Notebook: a nanobody against an HTH cro/C1-type domain-containing protein from Flavobacteriales

The target was a short, helix-rich protein, and the sequence used may be one domain of it. The binder was a nanobody of 122 residues, numbered sequentially along the chain rather than by an antibody scheme. The structures described here are computed models, and every reported effect on binding rests on a computed interface score, not on an experiment.

Target sequence: MFTQEEIKGFKDELPLKGIQMIKSRTGISRPTIYKFLEGEEIRLHLAEKIWKEGWLIIQEMKEKRAELKRHAEEVLNKEY

Starting binder sequence: QVQLQESGGGLVQAGGSLRLSCAASGTVSDIDAMGWYRQAPGKERELVASIFPVDYTLYADSVKGRFTISRDNAKNTVYLQMNSLKPEDTAVYYCAVRLFFGSSSPGEYDYWGQGTQVTVSS

The two are predicted to dock like this:
């Protein structure tokens, strides 16, 4: 089972709407996702789905933010 | 299946530095976590550091501020930079890899290296 320290790190990295995105992608209920995040035992294959999908979401959001920042810097850094 | 090759261990004086490397080969897709464990004689194996997707890192309290875990995704290699070494850091250091939906219990590491000896003299 994932450690409390690992789950805390996962929670800290999830974006604000991360729980809703996990639910939409996996079909797992919000109460089950909250149980996982609080370190309560849930069915093992559900825990692994939440974990994998959560890290995918975190990675996607970091990539999206980096692209938006690069684009904004290109616009603002135009020489006049 | 994943094979792990560790390097960089050795003998160093207290206050010195070492850098451990661990190259992963084989079926290296779907890595959840890579990490370093250590085991001193007569003691239980303990987590030293782990690295997760997006380079999120965790450290044992005893090494925070002294050790840095990092990875090179292009080489499937994880590193442990060990600074300000102390005699109590003396141990065999093991590289470990955990896969998403691996063959082990969820949250447990699936593959382990052979270990590399780190000895820190006074």

In its modelled pose, the starting design used all three of its variable loops. In CDR1, D30 formed a salt bridge with target K52, while D32 hydrogen-bonded to target W51 and lay against it. In CDR2, F52, P53, V54 and Y56 gathered around target W55. F52 also reached E6 and W51, V54 reached I58, Q59 and K62, and Y56 reached G9 and E13. L58 rested on E5 and E6. In CDR3, R98 paired with E6 and touched F2, F100 covered W51, K52 and W55, and F101 lay over E48, K49 and K52. P106 made a backbone-to-backbone hydrogen bond with M1 and contacted L44 and E48. The site therefore mixed exposed tryptophans with many charged side chains. This design was the first template. Each variant was compared with the template of the moment, which changed only when a variant ranked higher.

1. The first variant carried D30S/D32Y/P106I, two substitutions in CDR1 and one in CDR3. In the template, D30 held the salt bridge with K52, D32 bonded to W51, and P106 met M1, L44 and E48. The variant ranked far lower, and the template was kept. The model no longer placed the binder reliably on the target, so there were no new contacts to read. Loss of the negative charge facing K52 probably hurt, but the three substitutions could not be separated.

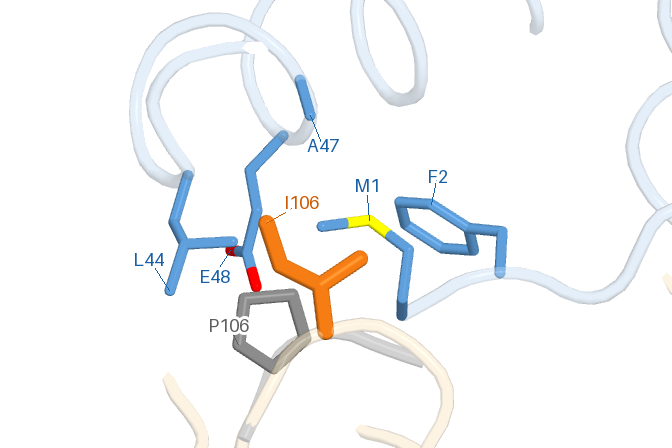
P106I, laid onto the earlier design's pose, near target residues M1, L44 and E48; the old side chain is gray, the new one orange and the target's residues blue. Only one of the repeated predictions is pictured each time, with dashes for its possible hydrogen bonds; the text follows the consensus of the predictions, so the two can differ.

2. P106L was tested alone. The proline sat late in CDR3, with its backbone bonded to M1 and its ring against L44 and E48. The substitution is predicted to weaken binding severely, and the template stayed. No dependable pose was recovered. Leucine is also nonpolar, so the contacts alone do not explain so large a drop.

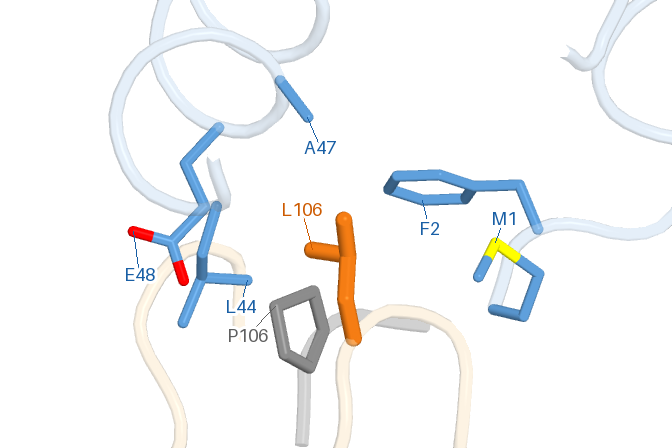
P106L near target residues M1, L44 and E48.

3. Y56H/R98P/F100L changed one CDR2 residue and two in CDR3. Y56 had touched G9, E13 and W55, R98 had paired with E6 beside F2, and F100 had covered W51, K52 and W55. Together the substitutions are predicted to be strongly deleterious, and they were not carried forward. The binding pose was lost in the model. R98P removed the positive charge facing E6, a plausible contributor, though the variant cannot assign the blame.

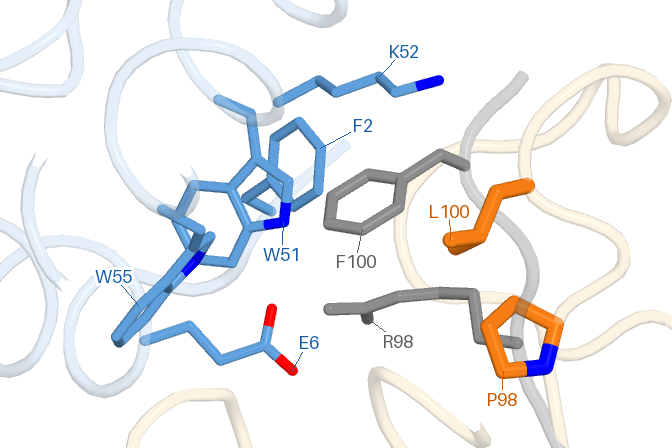
F100L and R98P, laid onto the earlier design's pose, near target residues F2, E6, W51, K52 and W55.

4. D30A tested the CDR1 aspartate by itself, replacing the partner of K52 with a small, uncharged side chain. Affinity is expected to fall sharply, and the template was unchanged. The modelled complex was no longer well defined. The likely reason is the lost salt bridge, since alanine has no charge to offer the lysine.

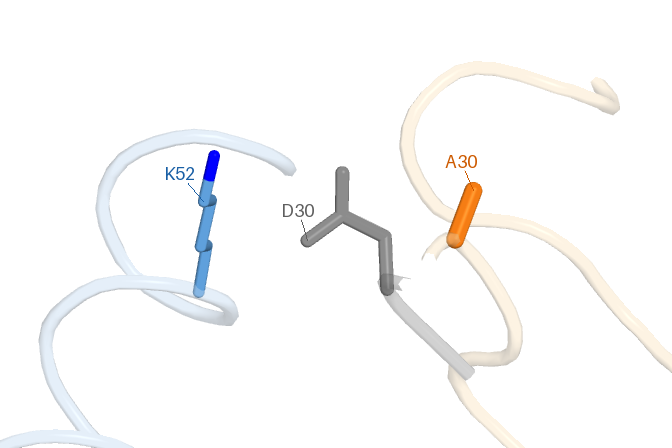
D30A near target residue K52.

5. F52L/P106R/G107L combined a CDR2 substitution with two neighboring ones in CDR3. F52 had contacted E6, W51 and W55; P106 had met M1, L44 and E48; G107 had only grazed M1 and F2. This variant is predicted to strengthen binding, and it became the new template. L52 kept all three of the phenylalanine's contacts, R106 now made only slight contact with M1, and L107 lay against M1. The larger nonpolar side chain at 107 may have helped, but the gain belongs to the set.

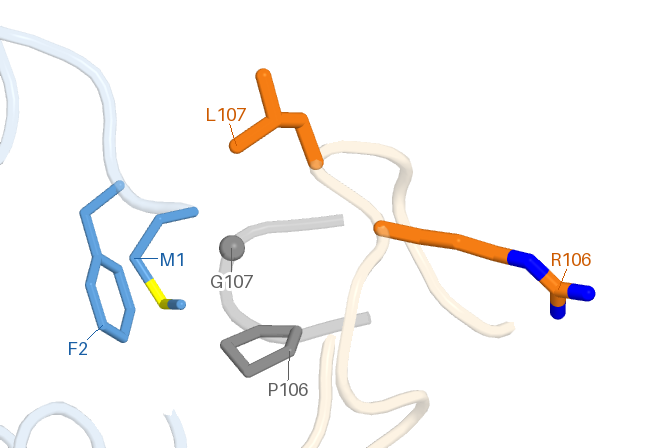
P106R and G107L near target residues M1 and F2, with the old binder laid onto the new pose.

6. P53L was made in the new template. P53, in CDR2, had rested against W55. The variant ranked far below the template and was set aside. The model gave no trustworthy placement of the binder. Both side chains are nonpolar, so the lost proline contact does not by itself account for the size of the effect.

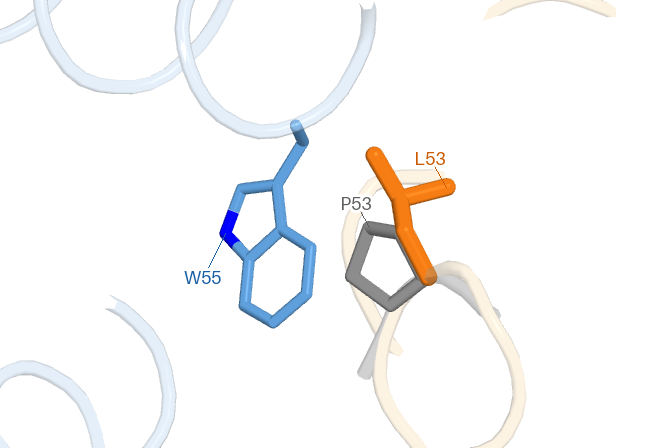
P53L near target residue W55.

7. P53F/Y56F/L58D altered three CDR2 residues. P53 touched W55; Y56 touched G9 and E13 and hydrogen-bonded to D12; L58 lay on E5 and E6. The combination is predicted to be highly deleterious, and the template was retained. No settled complex emerged. L58D put a negative charge where the template faced two glutamates, so repulsion is a reasonable suspect, although the other two substitutions may also have contributed.

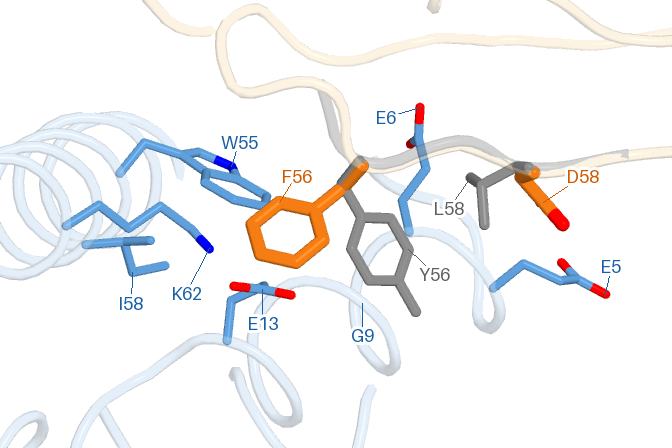
Y56F and L58D, laid onto the earlier design's pose, near target residues E5, E6, G9, E13 and W55.

8. L107I exchanged one nonpolar CDR3 side chain for another of the same size. L107 had lain against M1. The substitution is predicted to be essentially neutral, and L107 stayed in the template. I107 made only light contact with M1, and V54 lost its contact with I58. The similar size and polarity of the two residues fit the small effect.

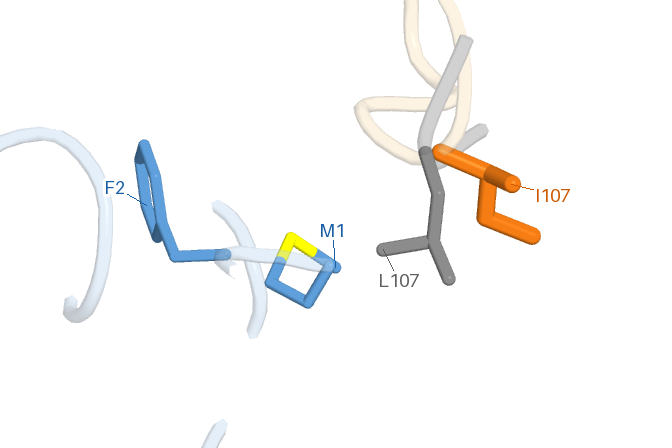
L107I near target residues M1 and F2.

9. F101I replaced a CDR3 aromatic that had covered E48, K49 and K52. The variant ranked lower, by a clear but not extreme margin, and F101 was kept. I101 made only marginal contact with E48. Elsewhere, L52 lost W51 and L107 lost M1. The smaller isoleucine probably could not cover the area that phenylalanine had covered.

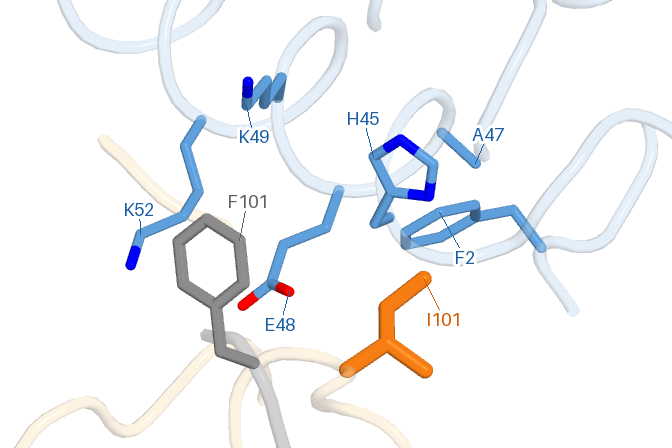
F101I near target residues E48, K49 and K52.

10. L107K placed a long, positively charged side chain where leucine had touched M1. The substitution is predicted to enhance affinity, and it was carried forward in a new template. K107 contacted M1, F2, L44 and E48, and formed a salt bridge with E48. Its opposite charge to E48 is the likely source of the gain, and this variant isolates the effect to position 107.

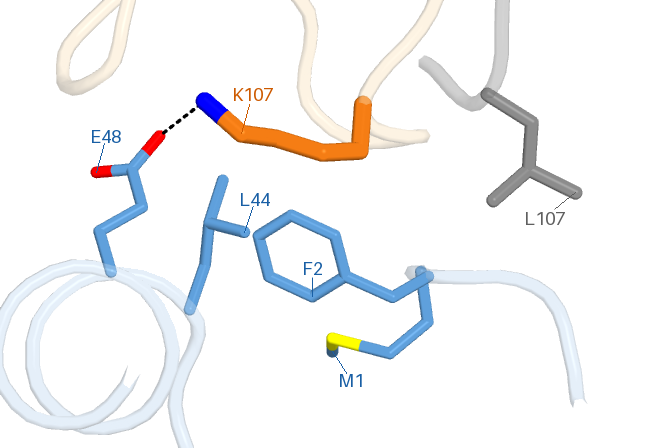
L107K near target residues M1, F2, L44 and E48.

11. Y56N/F100S/S104A spanned CDR2 and CDR3. In the template of this round, Y56 contacted G9, E13 and W55, F100 contacted W51 and K52, and S104 only brushed L44. The three together are predicted to weaken binding greatly, and none was adopted. The binder could not be placed with confidence. Two aromatic side chains were lost at once beside a tryptophan-rich surface, which may explain much of the fall without showing which loss mattered more.

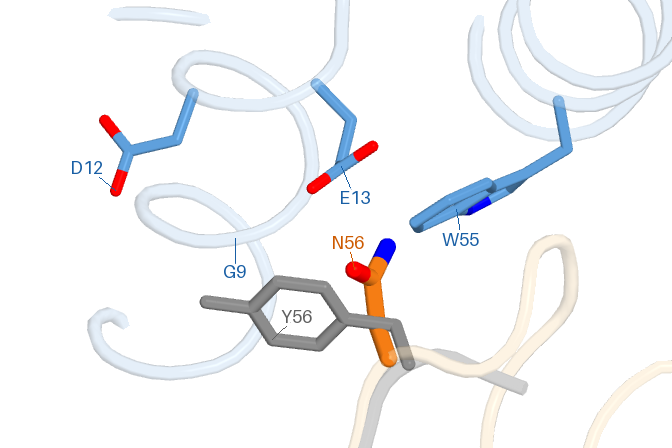
Y56N, laid onto the earlier design's pose, near target residues G9, D12, E13 and W55.

12. F100R tested that CDR3 aromatic alone, at the position facing W51 and K52. Affinity is expected to drop heavily, and F100 remained. The modelled interface did not hold together. Arginine brought a positive charge toward K52 and gave up the aromatic ring, so charge repulsion is a likely part of the cause.

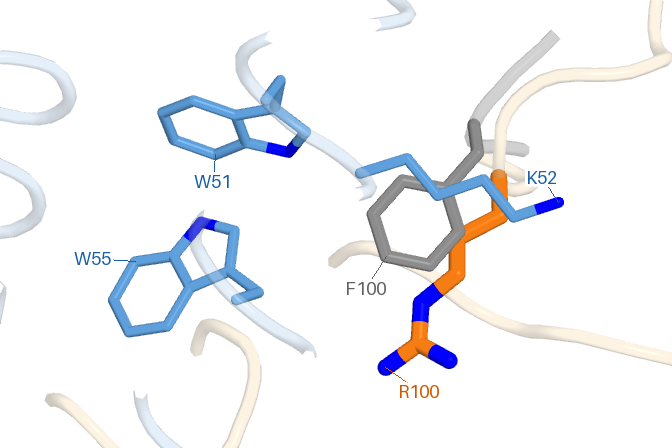
F100R near target residues W51, K52 and W55.

13. R98F/F101L/S105P changed three CDR3 residues. R98 had paired with E6 and touched F2, F101 had covered E48, K49 and K52, and S105 had made slight contact with L44. The variant fell far below the template, which was left as it was. No reliable pose remained. Loss of the charge facing E6 is one plausible cause, but the individual contributions are unresolved.

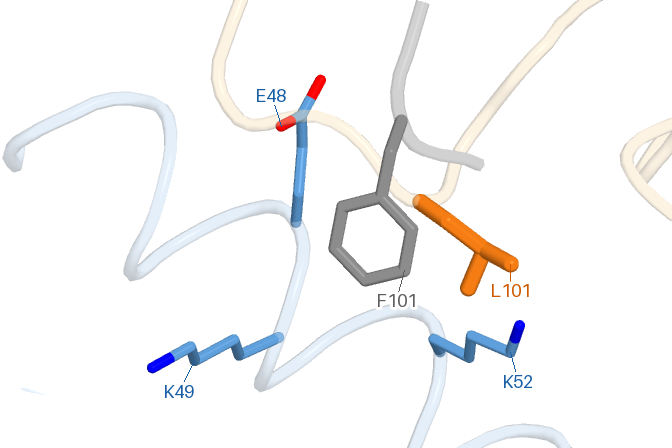
F101L, laid onto the earlier design's pose, near target residues E48, K49 and K52.

14. R98Y/S105F/K107Y introduced three aromatics into CDR3. R98 had held E6, S105 had lightly touched L44, and K107 had bonded to E48 while contacting M1, F2 and L44. The set is predicted to be severely deleterious, and the template was preserved. The model gave no firm arrangement to inspect. Two positive charges facing glutamates were removed together, a likely though unseparated cause.

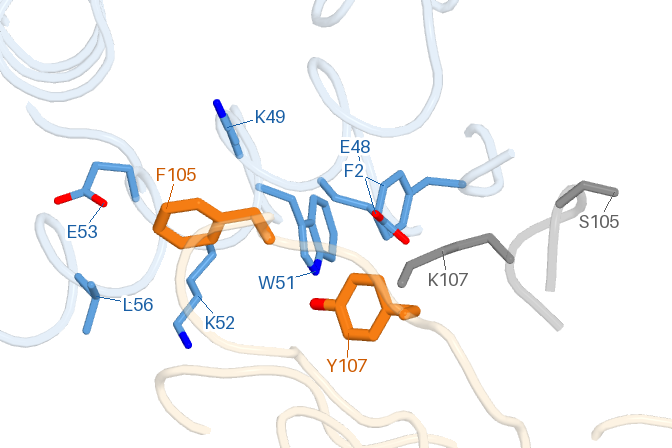
K107Y and S105F, laid onto the earlier design's pose, near target residues F2, E48, K49 and K52.

15. V54L made a CDR2 side chain slightly larger. V54 had contacted W55, Q59 and K62. The substitution is predicted to weaken binding strongly, and valine was kept. L54 held those contacts and added I58, but the whole pose shifted, and K107 lost M1, F2 and E48. The extra bulk may have driven the shift, and local contact gained at 54 did not make up for contacts lost elsewhere.

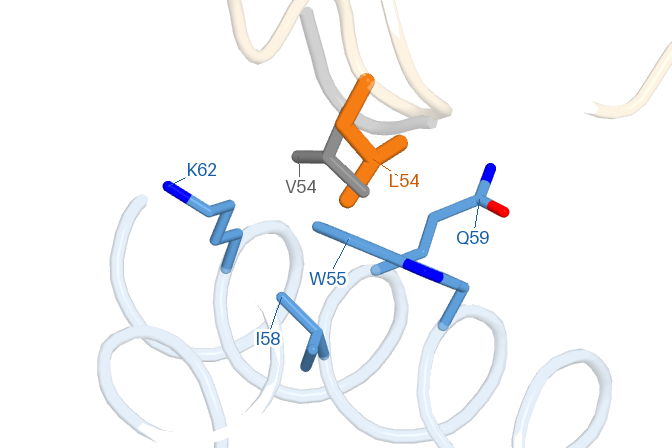
V54L near target residues W55, I58, Q59 and K62.

16. L52R/Y56H/S105M joined two CDR2 substitutions to one in CDR3. L52 had contacted E6, W51 and W55, Y56 had contacted G9, E13 and W55, and S105 had skimmed L44. The variant ranked much lower, and nothing was carried forward. The complex lost its defined pose. L52R offered a charge that could have suited E6 but not the nonpolar surface of the tryptophans. With three substitutions together, the cause stays open.

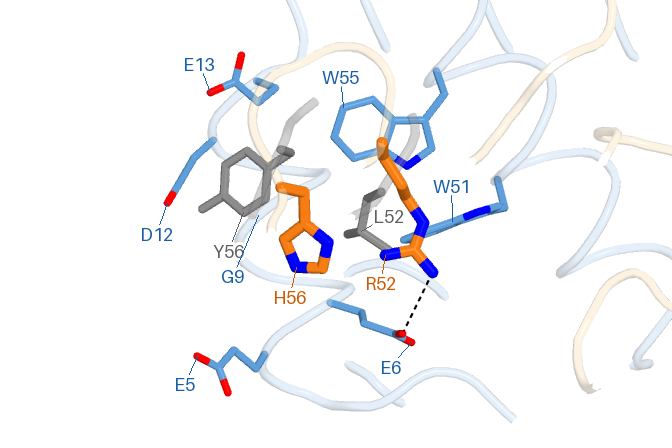
Y56H and L52R near target residues E6, G9, E13, W51 and W55.

17. V54P returned to the CDR2 valine and its contacts with W55, Q59 and K62. It is predicted to be strongly deleterious, and V54 stayed in the template. The model did not find a stable placement. Proline is nonpolar too, so polarity does not explain the result, and no contacts were left to show the cause.

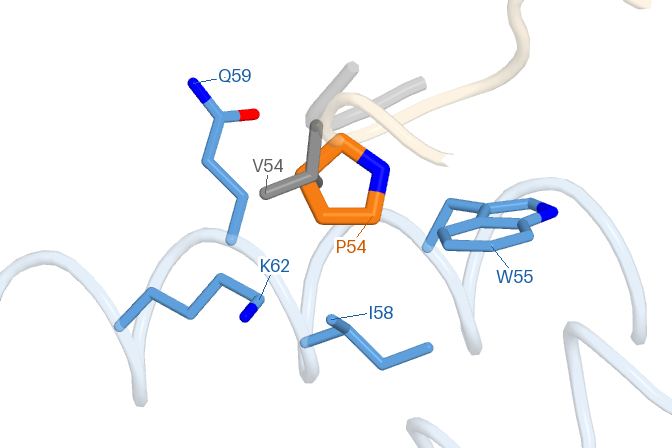
V54P, laid onto the earlier design's pose, near target residues W55, I58, Q59 and K62.

18. L52I/F101N/S104G combined one CDR2 and two CDR3 substitutions. L52 had touched E6, W51 and W55, F101 had covered E48, K49 and K52, and S104 had grazed L44. Binding is predicted to be far weaker, and the template stood. I52 kept all of leucine's contacts, whereas N101 and G104 had no lasting contact with the target. D30 also lost its salt bridge with K52, D32 its packing against W51, and K107 its contact with F2. The small, polar asparagine was probably a poor substitute for phenylalanine, though the set was not separated.

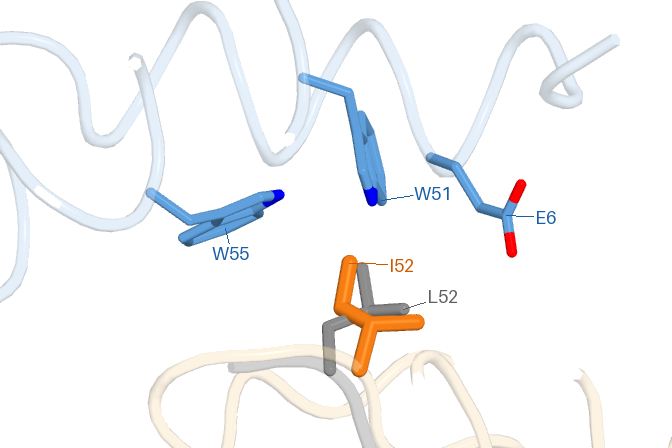
L52I near target residues E6, W51 and W55.

The best design was therefore the template set by L107K, which differs from the start by F52L/P106R/G107K. It is predicted to bind far more strongly than the starting design, with moderate confidence in its modelled interface. In that model, R106 made a backbone-to-backbone hydrogen bond with M1.

Final binder sequence: QVQLQESGGGLVQAGGSLRLSCAASGTVSDIDAMGWYRQAPGKERELVASILPVDYTLYADSVKGRFTISRDNAKNTVYLQMNSLKPEDTAVYYCAVRLFFGSSSRKEYDYWGQGTQVTVSS

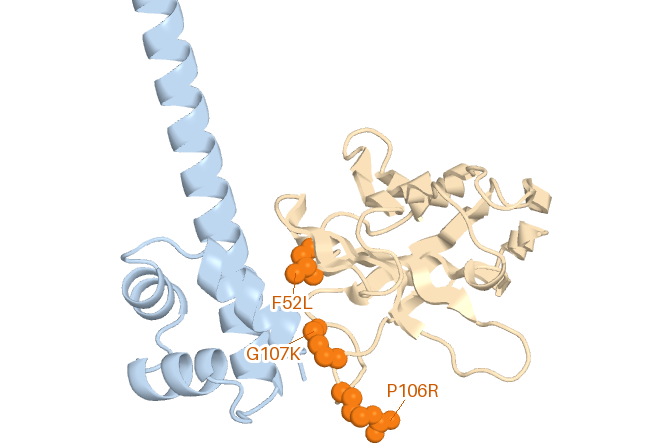
The whole final complex, with the target in pale blue, the binder in pale orange, and the side chains that differ from the start as orange spheres.

What this target wants from a binder, so far as the predictions show, is nonpolar and aromatic cover over W51 and W55, framed by charges that answer its own. The clearest charge lessons come from single substitutions. Position 30 favors a negative side chain facing K52, and position 107 favors a lysine facing E48, with leucine and isoleucine about equal to each other and below it. R98 facing E6 looks like a third such pair, but it was replaced only in company. At position 100, an aromatic is favored over W51 and K52, and a positive charge there should be avoided. Position 101 favors phenylalanine over E48, K49 and K52, since isoleucine alone cost predicted affinity. In CDR2, P53 and V54 tolerated none of the substitutions tried, including modest nonpolar ones. Leucine at 52 is compatible with the best design, though its own share of the gain is unknown. Y56 and L58 appear best left alone, and a negative charge at 58, beside E5 and E6, is a doubtful choice, but these positions were tested only in combinations. Position 106 is the most dependent on context: leucine alone was predicted to be harmful in the starting design, while arginine appeared only within a favorable set. The predictions favor matching charge to charge, keeping the aromatics, and judging any new contact by whether the rest of the interface stays in place.